The target is a KaiB domain-containing protein from Actinomycetes.

Target sequence: MSAQRGRREGLWVSTPMTTYSFRLYVVGQTPRSASAASNLRGLCDTYLPGCHEIEVIDAATRPDLAEEERILATPTVIRVAPLPKFRVIGDLSDQGRVARFLGLPGVNAASPDGPER

Starting antibody Fv, numbered sequentially along each chain: VH: EVQLQESGPSLVKPSQTLSLTCSVTGDSVTSGKWSWIRKFPGNKLEYMGYINQDGDALYHPSLKSRISITRDTSKNQYYLQLNSVTTEDTATYYCASHSGDVWGAGTTVTVSS VL: DIVLTQSPATLSVTPGDSVSLSCRASQSVEDSVHWYQQKSHESPRLLIKYASTLMSGIPSRFSGSGSGTDFTLSINSVETEDFGMYFCQQSLYYPRTFGGGTKLEIK

Modelled complex:
């Protein structure tokens, strides 16, 4: 576990942080692929400020990498670290849902979709 | 404080395998992502690949057929193997954290008869 | 692969000058550009992460800006220890790529 230090108002603050690593699989350089990347970045900025890494893999140019992870649909995001791995397939615009399925910290598990919603 | 140190040969003959070791101190090799990067004559830098926390590696497409990045958790080391080297593989090789905030000192490898 | 084009290739200045170094990406990489300094016989040192975040221990005369395809590293009042190579690097699209570098040298 690597610790990162933050700066706050001219004071050094040392906080232990786990860096979360994500691979986002897309197909082609399309508006859909751009939205997926933007949505994932927004999610990480909200739940993991300063402690995330995102890597986009284009399955159109690297089908071998998509095959190794058995990517059957895009977009797919995989949390590759910390373990265990989590994945979410499809629309990434619902930050709360995606954060819950990716096991991110700070997610209120008591407010998932209920029977009514 | 995380520290990285490369070790290995400084001279390798064409067609041989280049093998380098990176010793990691101040962190576990299993708790981070670790990269190999090389700098060619003329100041061109290339990410060669990296190894994830789970031991899975991802390689530059141009090297995929001849590169291997592995680790030994008991020694807290990770390794580069580059098969079938040519003079075009002459470079300074660095191990680095994938975040780029920690680098080894680098080791210059010359591929020559 | 994402191509990063750095300009100028060489920048000759006198200590005390203020300079700007350019990095242009072949397609948008959002803010996922990082800047490194490499002096002779040293390993690269990360200066700026995510376009504008100054790393701990880096002098405040360094700053970064930009997003999308156009990025700038600025050095306000260059000091003698600042001469060397400067590289930009993108981390959004695999494989990660570096620019060709800008050499900052004394006039």
């Amino acid at each position: 576990m690597s610790a990162q230090r933050g700066r706050r108002e001219g004071l050094w603050v040392s906080t232990p942080m786990t860096t979360y690593s994500f691979r986002l699989y897309v197909v082609g350089q399309t508006p859909r692929s751009a939205s997926a990347a933007s949505n994932l970045r927004g999610l990480c900025d909200t739940y993991l400020p300063g402690c995330h890494e995102i890597e986009v893999i284009d399955a159109a140019t690297r089908p071998d990498l998509a095959e190794e992870e058995r990517i059957l649909a895009t977009p797919t995001v995989i949390r590759v670290a910390p373990l265990p791995k989590f994945r979410v397939i499809g629309d990434l615009s619902d930050q709360g849902r995606v954060a819950r399925f990716l096991g991110l910290p700070g997610v209120n598990a008591a407010s998932p979709d209920g029977p009514e919603r | 404080e995380v520290q990285l140190q490369e070790s290995g040969p400084s001279l390798v003959k064409p067609s041989q395998t280049l093998s380098l070791t990176c010793s990691v101190t101040g962190d576990s090799v299993t708790s981070g992502k670790w990269s190999w990067i090389r700098k060619f004559p003329g100041n061109k830098l290339e990410y060669m690949g990296y190894i994830n926390q789970d031991g899975d590696a991802l390689y530059h497409p141009s090297l995929k057929s001849r590169i291997s990045i592995t680790r030994d958790t008991s020694k807290n080391q990770y390794y580069l193997q580059l098969n079938s080297v040519t003079t075009e593989d002459t470079a300074t090789y660095y191990c680095a954290s994938h975040s780029g905030d920690v680098w080894g000192a680098g080791t210059t490898v010359t591929v020559s008869s | 692969d994402i191509v990063l084009t750095q300009s100028p290739a060489t920048l000759s200045v006198t200590p005390g000058d203020s300079v700007s170094l350019s990095c242009r990406a072949s397609q948008s990489v959002e803010d996922s550009v990082h800047w490194y300094q490499q002096k002779s016989h040293e390993s690269p040192r990360l200066l700026i992460k995510y376009a504008s975040t100054l790393m701990s221990g880096i002098p405040s005369r360094f700053s970064g800006s930009g997003s999308g395809t156009d990025f700038t590293l600025s050095i306000n009042s260059v000091e003698t220890e600042d001469f060397g190579m400067y590289f930009c690097q993108q981390s959004l699209y695999y494989p990660r790529t570096f620019g060709g570098g800008t050499k900052l040298e004394i006039k």

Every structure and outcome described here is a prediction, and none rests on a binding measurement.

The first variant, light-chain Ser91Arg, ranked lower than the starting design. The serine, in CDR-L3, had only grazed the target's Ile54 and Glu55. With arginine there, the complex could not be placed with confidence, so there were no new contacts to explain the drop. The starting design remained the working design.

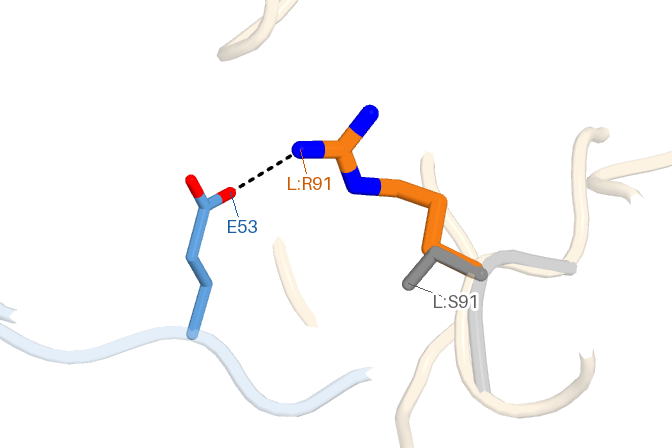
Light-chain Ser91Arg near the target's Glu53, with the old side chain in gray, the new one in orange and the target in blue. Only one of the repeated predictions is pictured each time, with dashes for its possible hydrogen bonds; some don't hold up in repeat predictions, and the text doesn't count them.

Heavy-chain Thr30Asn and His98Ser together ranked higher and were carried forward. Position 30, in CDR-H1, had no lasting contact before or after, and the CDR-H3 serine gave up the histidine's faint touch on the target's Glu53. The gains appeared elsewhere: light-chain Tyr94 now hydrogen-bonded to and packed against the target's Arg62, and light-chain Arg96 formed a salt bridge with its Glu55. Any benefit was probably indirect and could not be assigned to either substitution.

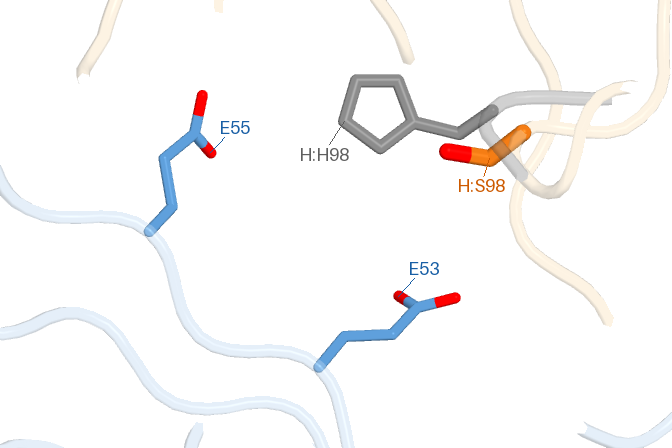
Heavy-chain His98Ser with the target's Glu53 and Glu55.

Pairing light-chain Ser32Glu with Ser91Val gave a variant that ranked far worse than the working design. Ser32, in CDR-L1, had made no stable contact, and Ser91 had just brushed the target's Ile54. No reliable pose emerged, and the sparse original contacts did not explain why.

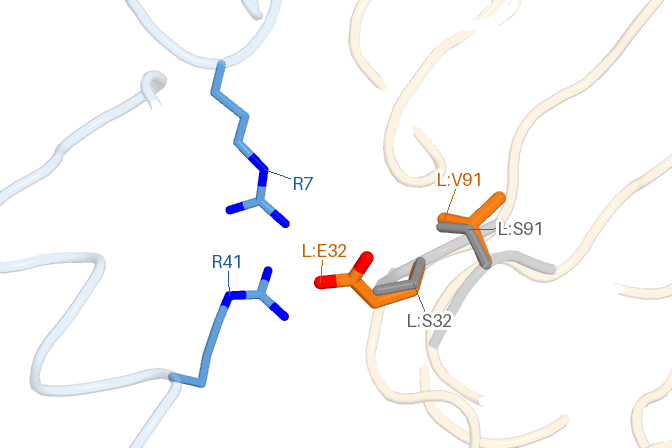
Light-chain Ser91Val and Ser32Glu, overlaid on the earlier design's pose, with the target's Arg7 and Arg41.

Heavy-chain Tyr50Pro with light-chain Arg96Tyr ranked far lower, leaving no dependable pose. Both original residues had held the target's Glu55, the CDR-H2 tyrosine by a hydrogen bond and the CDR-L3 arginine by a salt bridge. Proline cannot donate a hydrogen bond and tyrosine lacks the positive charge, so weakening both holds on one carboxylate was a plausible cause. Proline may also have distorted the backbone.

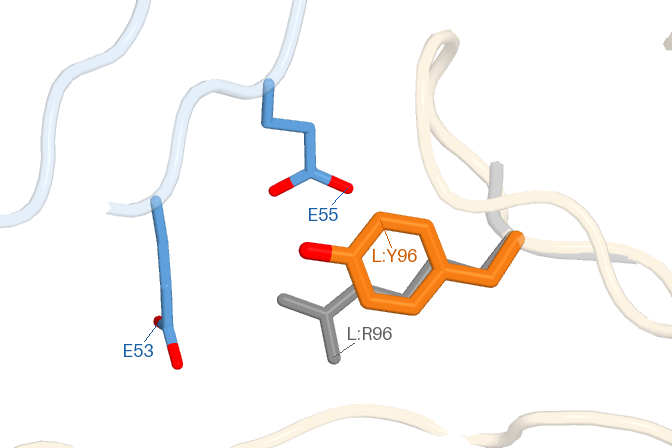
Light-chain Arg96Tyr, superimposed on the earlier design's pose, with the target's Glu53 and Glu55.

On its own, heavy-chain Gln53Arg ranked far worse. The glutamine, in CDR-H2, had rested against the target's Ala81, whereas the arginine variant had no trustworthy placement. A longer, positively charged side chain may have been hard to accommodate there.

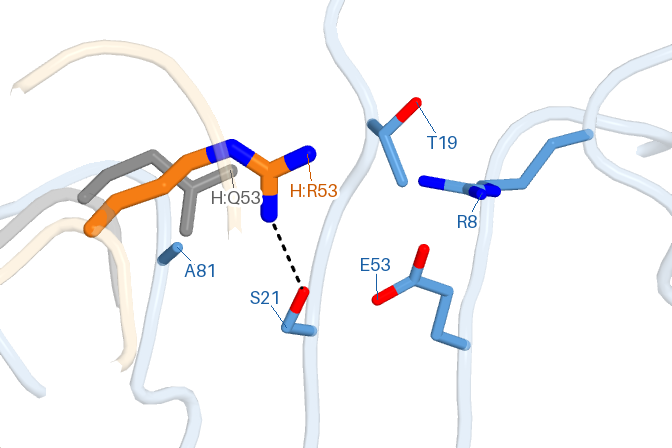
Heavy-chain Gln53Arg with the target's Arg8, Thr19, Ser21, Glu53 and Ala81.

The variant combining heavy-chain Asn52Leu and Gln53Glu ranked far higher and became the working design. Leucine kept the asparagine's packing against the target's Val80, offering a hydrophobic partner to a hydrophobic side chain. The glutamate traded contact with Ala81 for packing on the target's Leu83 and a hydrogen bond to its backbone, where a carboxylate makes a good acceptor. Heavy-chain Asp56 also gained a salt bridge to the target's Lys85, and heavy-chain Leu58 packed on its Arg23, although heavy-chain Pro61 lost contact with its Arg62. CDR-H2 seemed better seated, but the credit belonged to the pair.

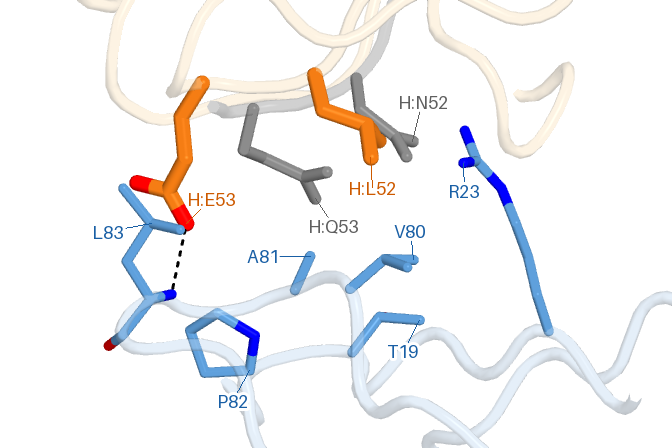
Heavy-chain Gln53Glu and Asn52Leu with the target's Thr19, Arg23 and Val80 through Leu83.

Next came heavy-chain Asp56Tyr with light-chain Asp31Ala, which ranked far lower. Asp56 had formed salt bridges with the target's Arg23 and Lys85, despite lying near its like-charged Glu69. Tyrosine instead packed on Arg23 and hydrogen-bonded to the target's Glu68. In CDR-L1, alanine gave up Asp31's salt bridge to the target's Arg41. Packing was also rearranged elsewhere, but the lost charge pairs probably outweighed any new contacts.

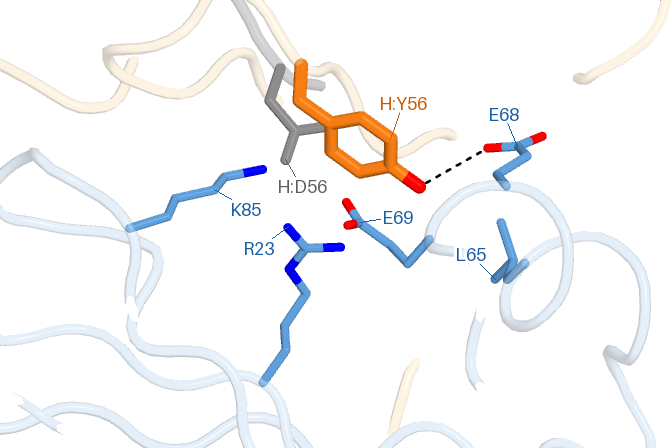
Heavy-chain Asp56Tyr with the target's Arg23, Leu65, Glu68, Glu69 and Lys85.

Light-chain Ser91Arg, tried again on the current working design, ranked better and was kept. Where serine had skimmed the target's Ile54 and Glu55, arginine reached its Glu53 and formed a salt bridge. The pose shifted: light-chain Arg96 also paired with that glutamate, light-chain Leu92 packed on Ile54, and heavy-chain Lys33 lost a hydrogen bond to the target's Ser21. The same substitution had ranked lower in the starting design, so its value evidently depended on the intervening heavy-chain changes.

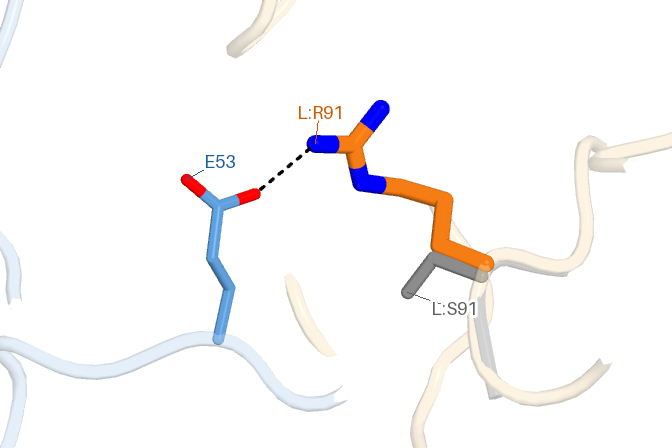
Light-chain Ser91Arg beside the target's Glu53.

The ranking hardly moved with heavy-chain Gly26Asp and Ser99Lys, and neither was retained. Position 26, in CDR-H1, made no consistent contact as either residue. The CDR-H3 lysine just reached the target's Thr19, which serine had not, but both charges apparently lay too far out to matter.

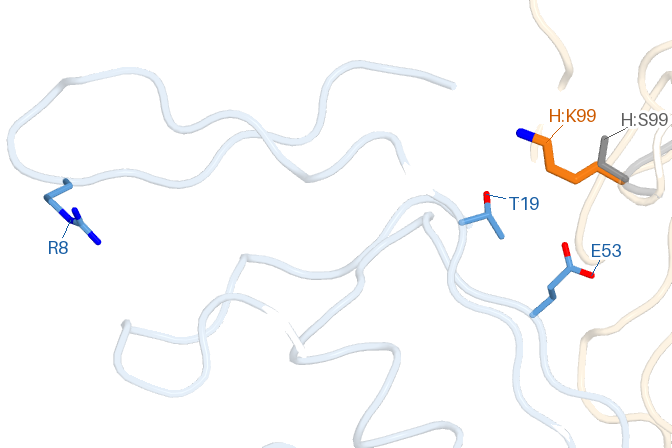
Heavy-chain Ser99Lys with the target's Arg8, Thr19 and Glu53.

Light-chain Lys49Ile plus Tyr94Met ranked about level with the working design, which stayed in place. Framework position 49 was uninvolved either way. In CDR-L3, methionine kept the tyrosine's packing on the target's Glu55, Ile57 and Leu65 and its backbone-to-backbone hydrogen bond with Val56, losing only the contact with Arg62. An aromatic ring did not appear essential here.

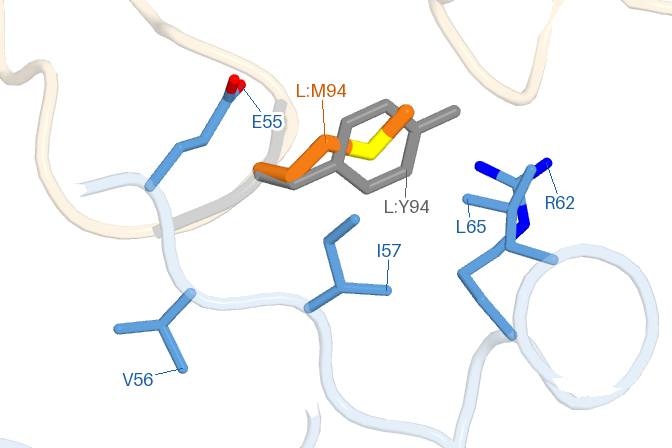
Light-chain Tyr94Met with the target's Glu55, Val56, Ile57, Arg62 and Leu65.

With light-chain Tyr50Trp and Leu92Arg, the design ranked far worse and its pose became uncertain. Tyr50, in CDR-L2, had lightly touched the target's His52 and Glu53. Leu92 had done more, packing on the target's Ile54 and Val56 and hydrogen-bonding backbone to backbone with Val56. A charged arginine was likely a poor match for that hydrophobic patch, though the bulkier tryptophan could also have contributed.

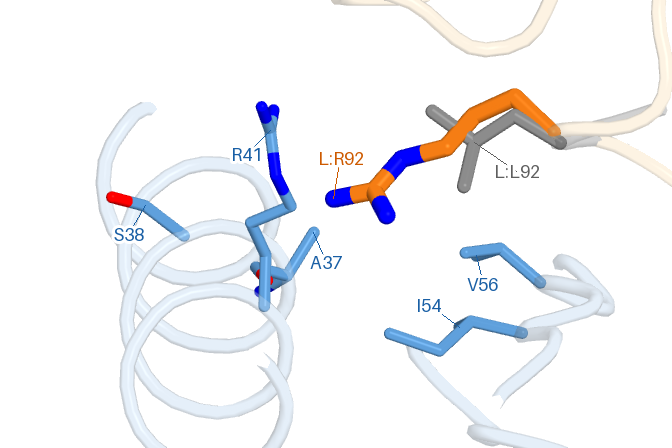
Light-chain Leu92Arg, laid onto the earlier design's pose, with the target's Ala37, Ser38, Arg41, Ile54 and Val56.

Heavy-chain Lys33Phe together with Leu58Val ranked far lower. In CDR-H1, phenylalanine exchanged the lysine's hydrogen bond to the backbone of the target's Thr19 for packing on its Ser21, Val80 and Ala81. In CDR-H2, leucine had lain against the target's Arg23 and Leu65, but the shorter valine scarcely reached Arg23. The pose moved, and that arginine lost both its hydrogen bond from heavy-chain Tyr50 and its salt bridge with heavy-chain Asp56. The new packing apparently could not make up for this disruption.

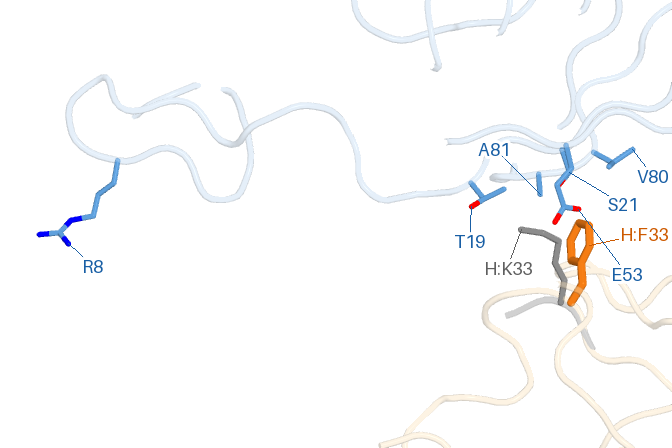
Heavy-chain Lys33Phe with the target's Arg8, Thr19, Ser21, Glu53, Val80 and Ala81.

A conservative pair, heavy-chain Val102Ile and light-chain Tyr94Phe, ranked much the same and was not carried forward. Position 102, in CDR-H3, had no steady contact in either form. Phenylalanine behaved as methionine had, losing the target's Arg62 while preserving the other packing and the backbone bond to Val56. The tyrosine's hydroxyl seemed dispensable.

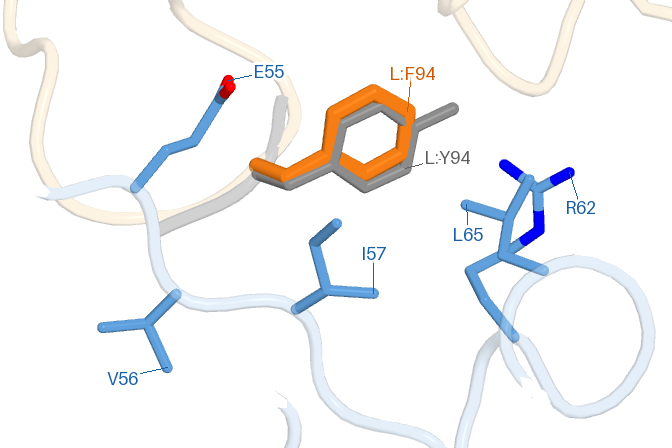
Light-chain Tyr94Phe with the target's Glu55, Val56, Ile57, Arg62 and Leu65.

Light-chain Glu30Leu and Tyr94His ranked higher, giving a new working design. In CDR-L1, leucine replaced a salt bridge to the target's Arg41 with packing against it. Histidine gave up the tyrosine's packing on the target's Arg62 and Leu65, but hydrogen-bonded to Glu55 and Arg62, still packed on Glu55 and Ile57, and kept the backbone bond to Val56. Its ring can both donate and accept hydrogen bonds, which may suit a spot between opposite charges. Neither substitution was tested alone.

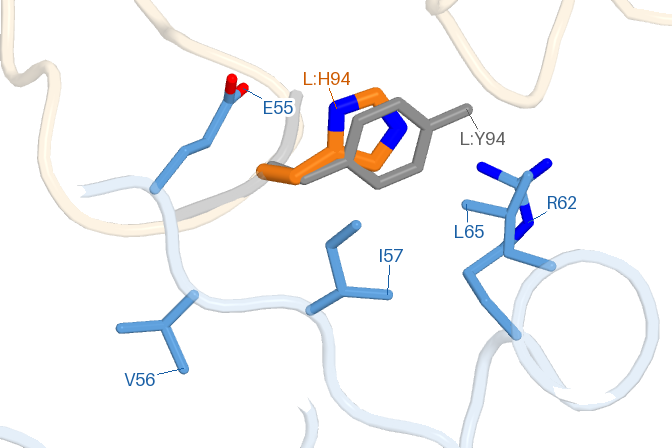
Light-chain Tyr94His with the target's Glu55, Val56, Ile57, Arg62 and Leu65.

Heavy-chain Asp54Gly with light-chain Tyr50Thr ranked neither higher nor lower, so the working design stood. The CDR-H2 aspartate had packed on the target's Leu83 and paired with its Lys85, while glycine kept only a trace of contact with Leu83. Threonine swapped the tyrosine's marginal contacts with the target's His52 and Glu53 for an equally marginal one with Arg41. The lost salt bridge may have been redundant, since heavy-chain Asp56 also paired with Lys85 in the working design.

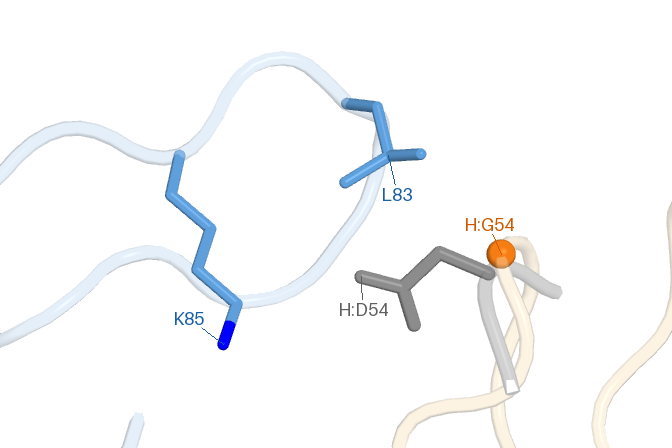
Heavy-chain Asp54Gly with the target's Leu83 and Lys85.

Restoring two starting residues, through heavy-chain Glu53Gln and light-chain Arg91Ser, left the ranking about even, and the reversions were not adopted. Glutamine lost the hydrogen bond to the backbone of the target's Leu83. Arg91 had by now only fleeting contact with the target's Glu53, Ile54 and Glu55, and serine still grazed the latter two. Meanwhile, heavy-chain Lys33 gained a salt bridge with the target's Glu53, perhaps compensating. In this background, the two earlier substitutions could be undone together at no clear cost.

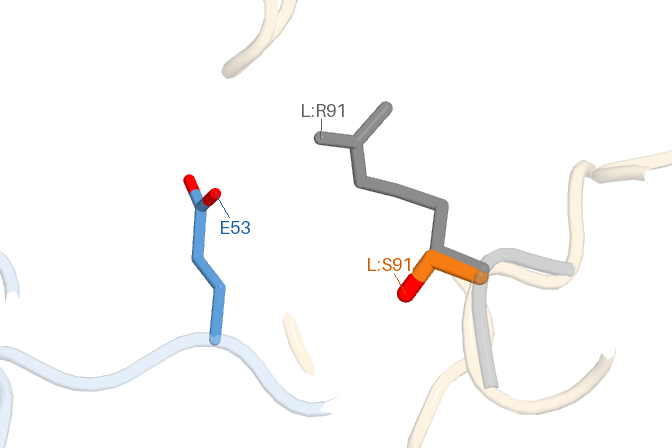
Light-chain Arg91Ser beside the target's Glu53.

The best design overall carried heavy-chain Thr30Asn, Asn52Leu, Gln53Glu and His98Ser, with light-chain Glu30Leu, Ser91Arg and Tyr94His. It ranked far better than the start and had a confidently predicted interface.

Final sequence: VH: EVQLQESGPSLVKPSQTLSLTCSVTGDSVNSGKWSWIRKFPGNKLEYMGYILEDGDALYHPSLKSRISITRDTSKNQYYLQLNSVTTEDTATYYCASSSGDVWGAGTTVTVSS VL: DIVLTQSPATLSVTPGDSVSLSCRASQSVLDSVHWYQQKSHESPRLLIKYASTLMSGIPSRFSGSGSGTDFTLSINSVETEDFGMYFCQQRLYHPRTFGGGTKLEIK

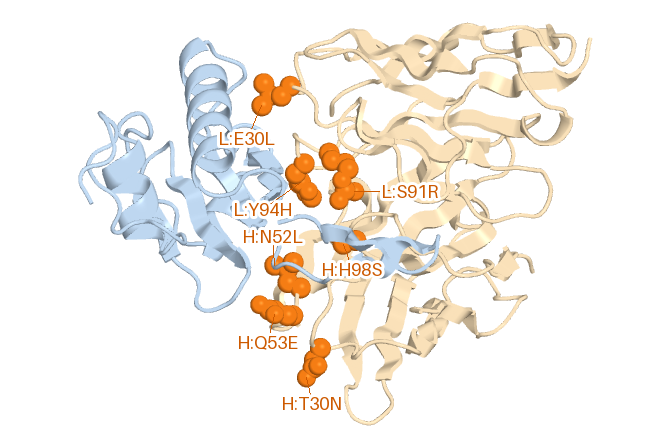
The whole final complex, with the target in pale blue, the binder in pale orange and the side chains that differ from the start as orange spheres.

The predictions favor a binder that grips this target mainly through CDR-L3 and CDR-H2. Along the target's strand from Ile54 to Ile57, they favor backbone hydrogen bonds from light-chain positions 92 and 94, with a hydrophobic leucine at 92. Position 94 accepted tyrosine, phenylalanine or methionine, and the best design used histidine to link the target's Glu55 and Arg62. That glutamate appears to want polar partners, supplied also by heavy-chain Tyr50 and light-chain Arg96.

In the heavy chain, the favored arrangement has Leu52 against the target's Val80, glutamate or glutamine at 53 beside its Leu83, an acidic Asp56 for its Arg23 and Lys85, and a full-length Leu58 over its Arg23 and Leu65. In the light chain, Asp31 and Leu30 meet the target's Arg41 with charge and packing, while arginine at 91 helps only in some backgrounds.

The clearest thing to avoid is arginine at heavy-chain 53. With less certainty, because those substitutions came in pairs, the predictions also disfavor arginine at light-chain 92, a bulky aromatic at heavy-chain 33 combined with a shorter residue at 58, and stripping the target's Glu55, Arg23 or Arg41 of their oppositely charged partners.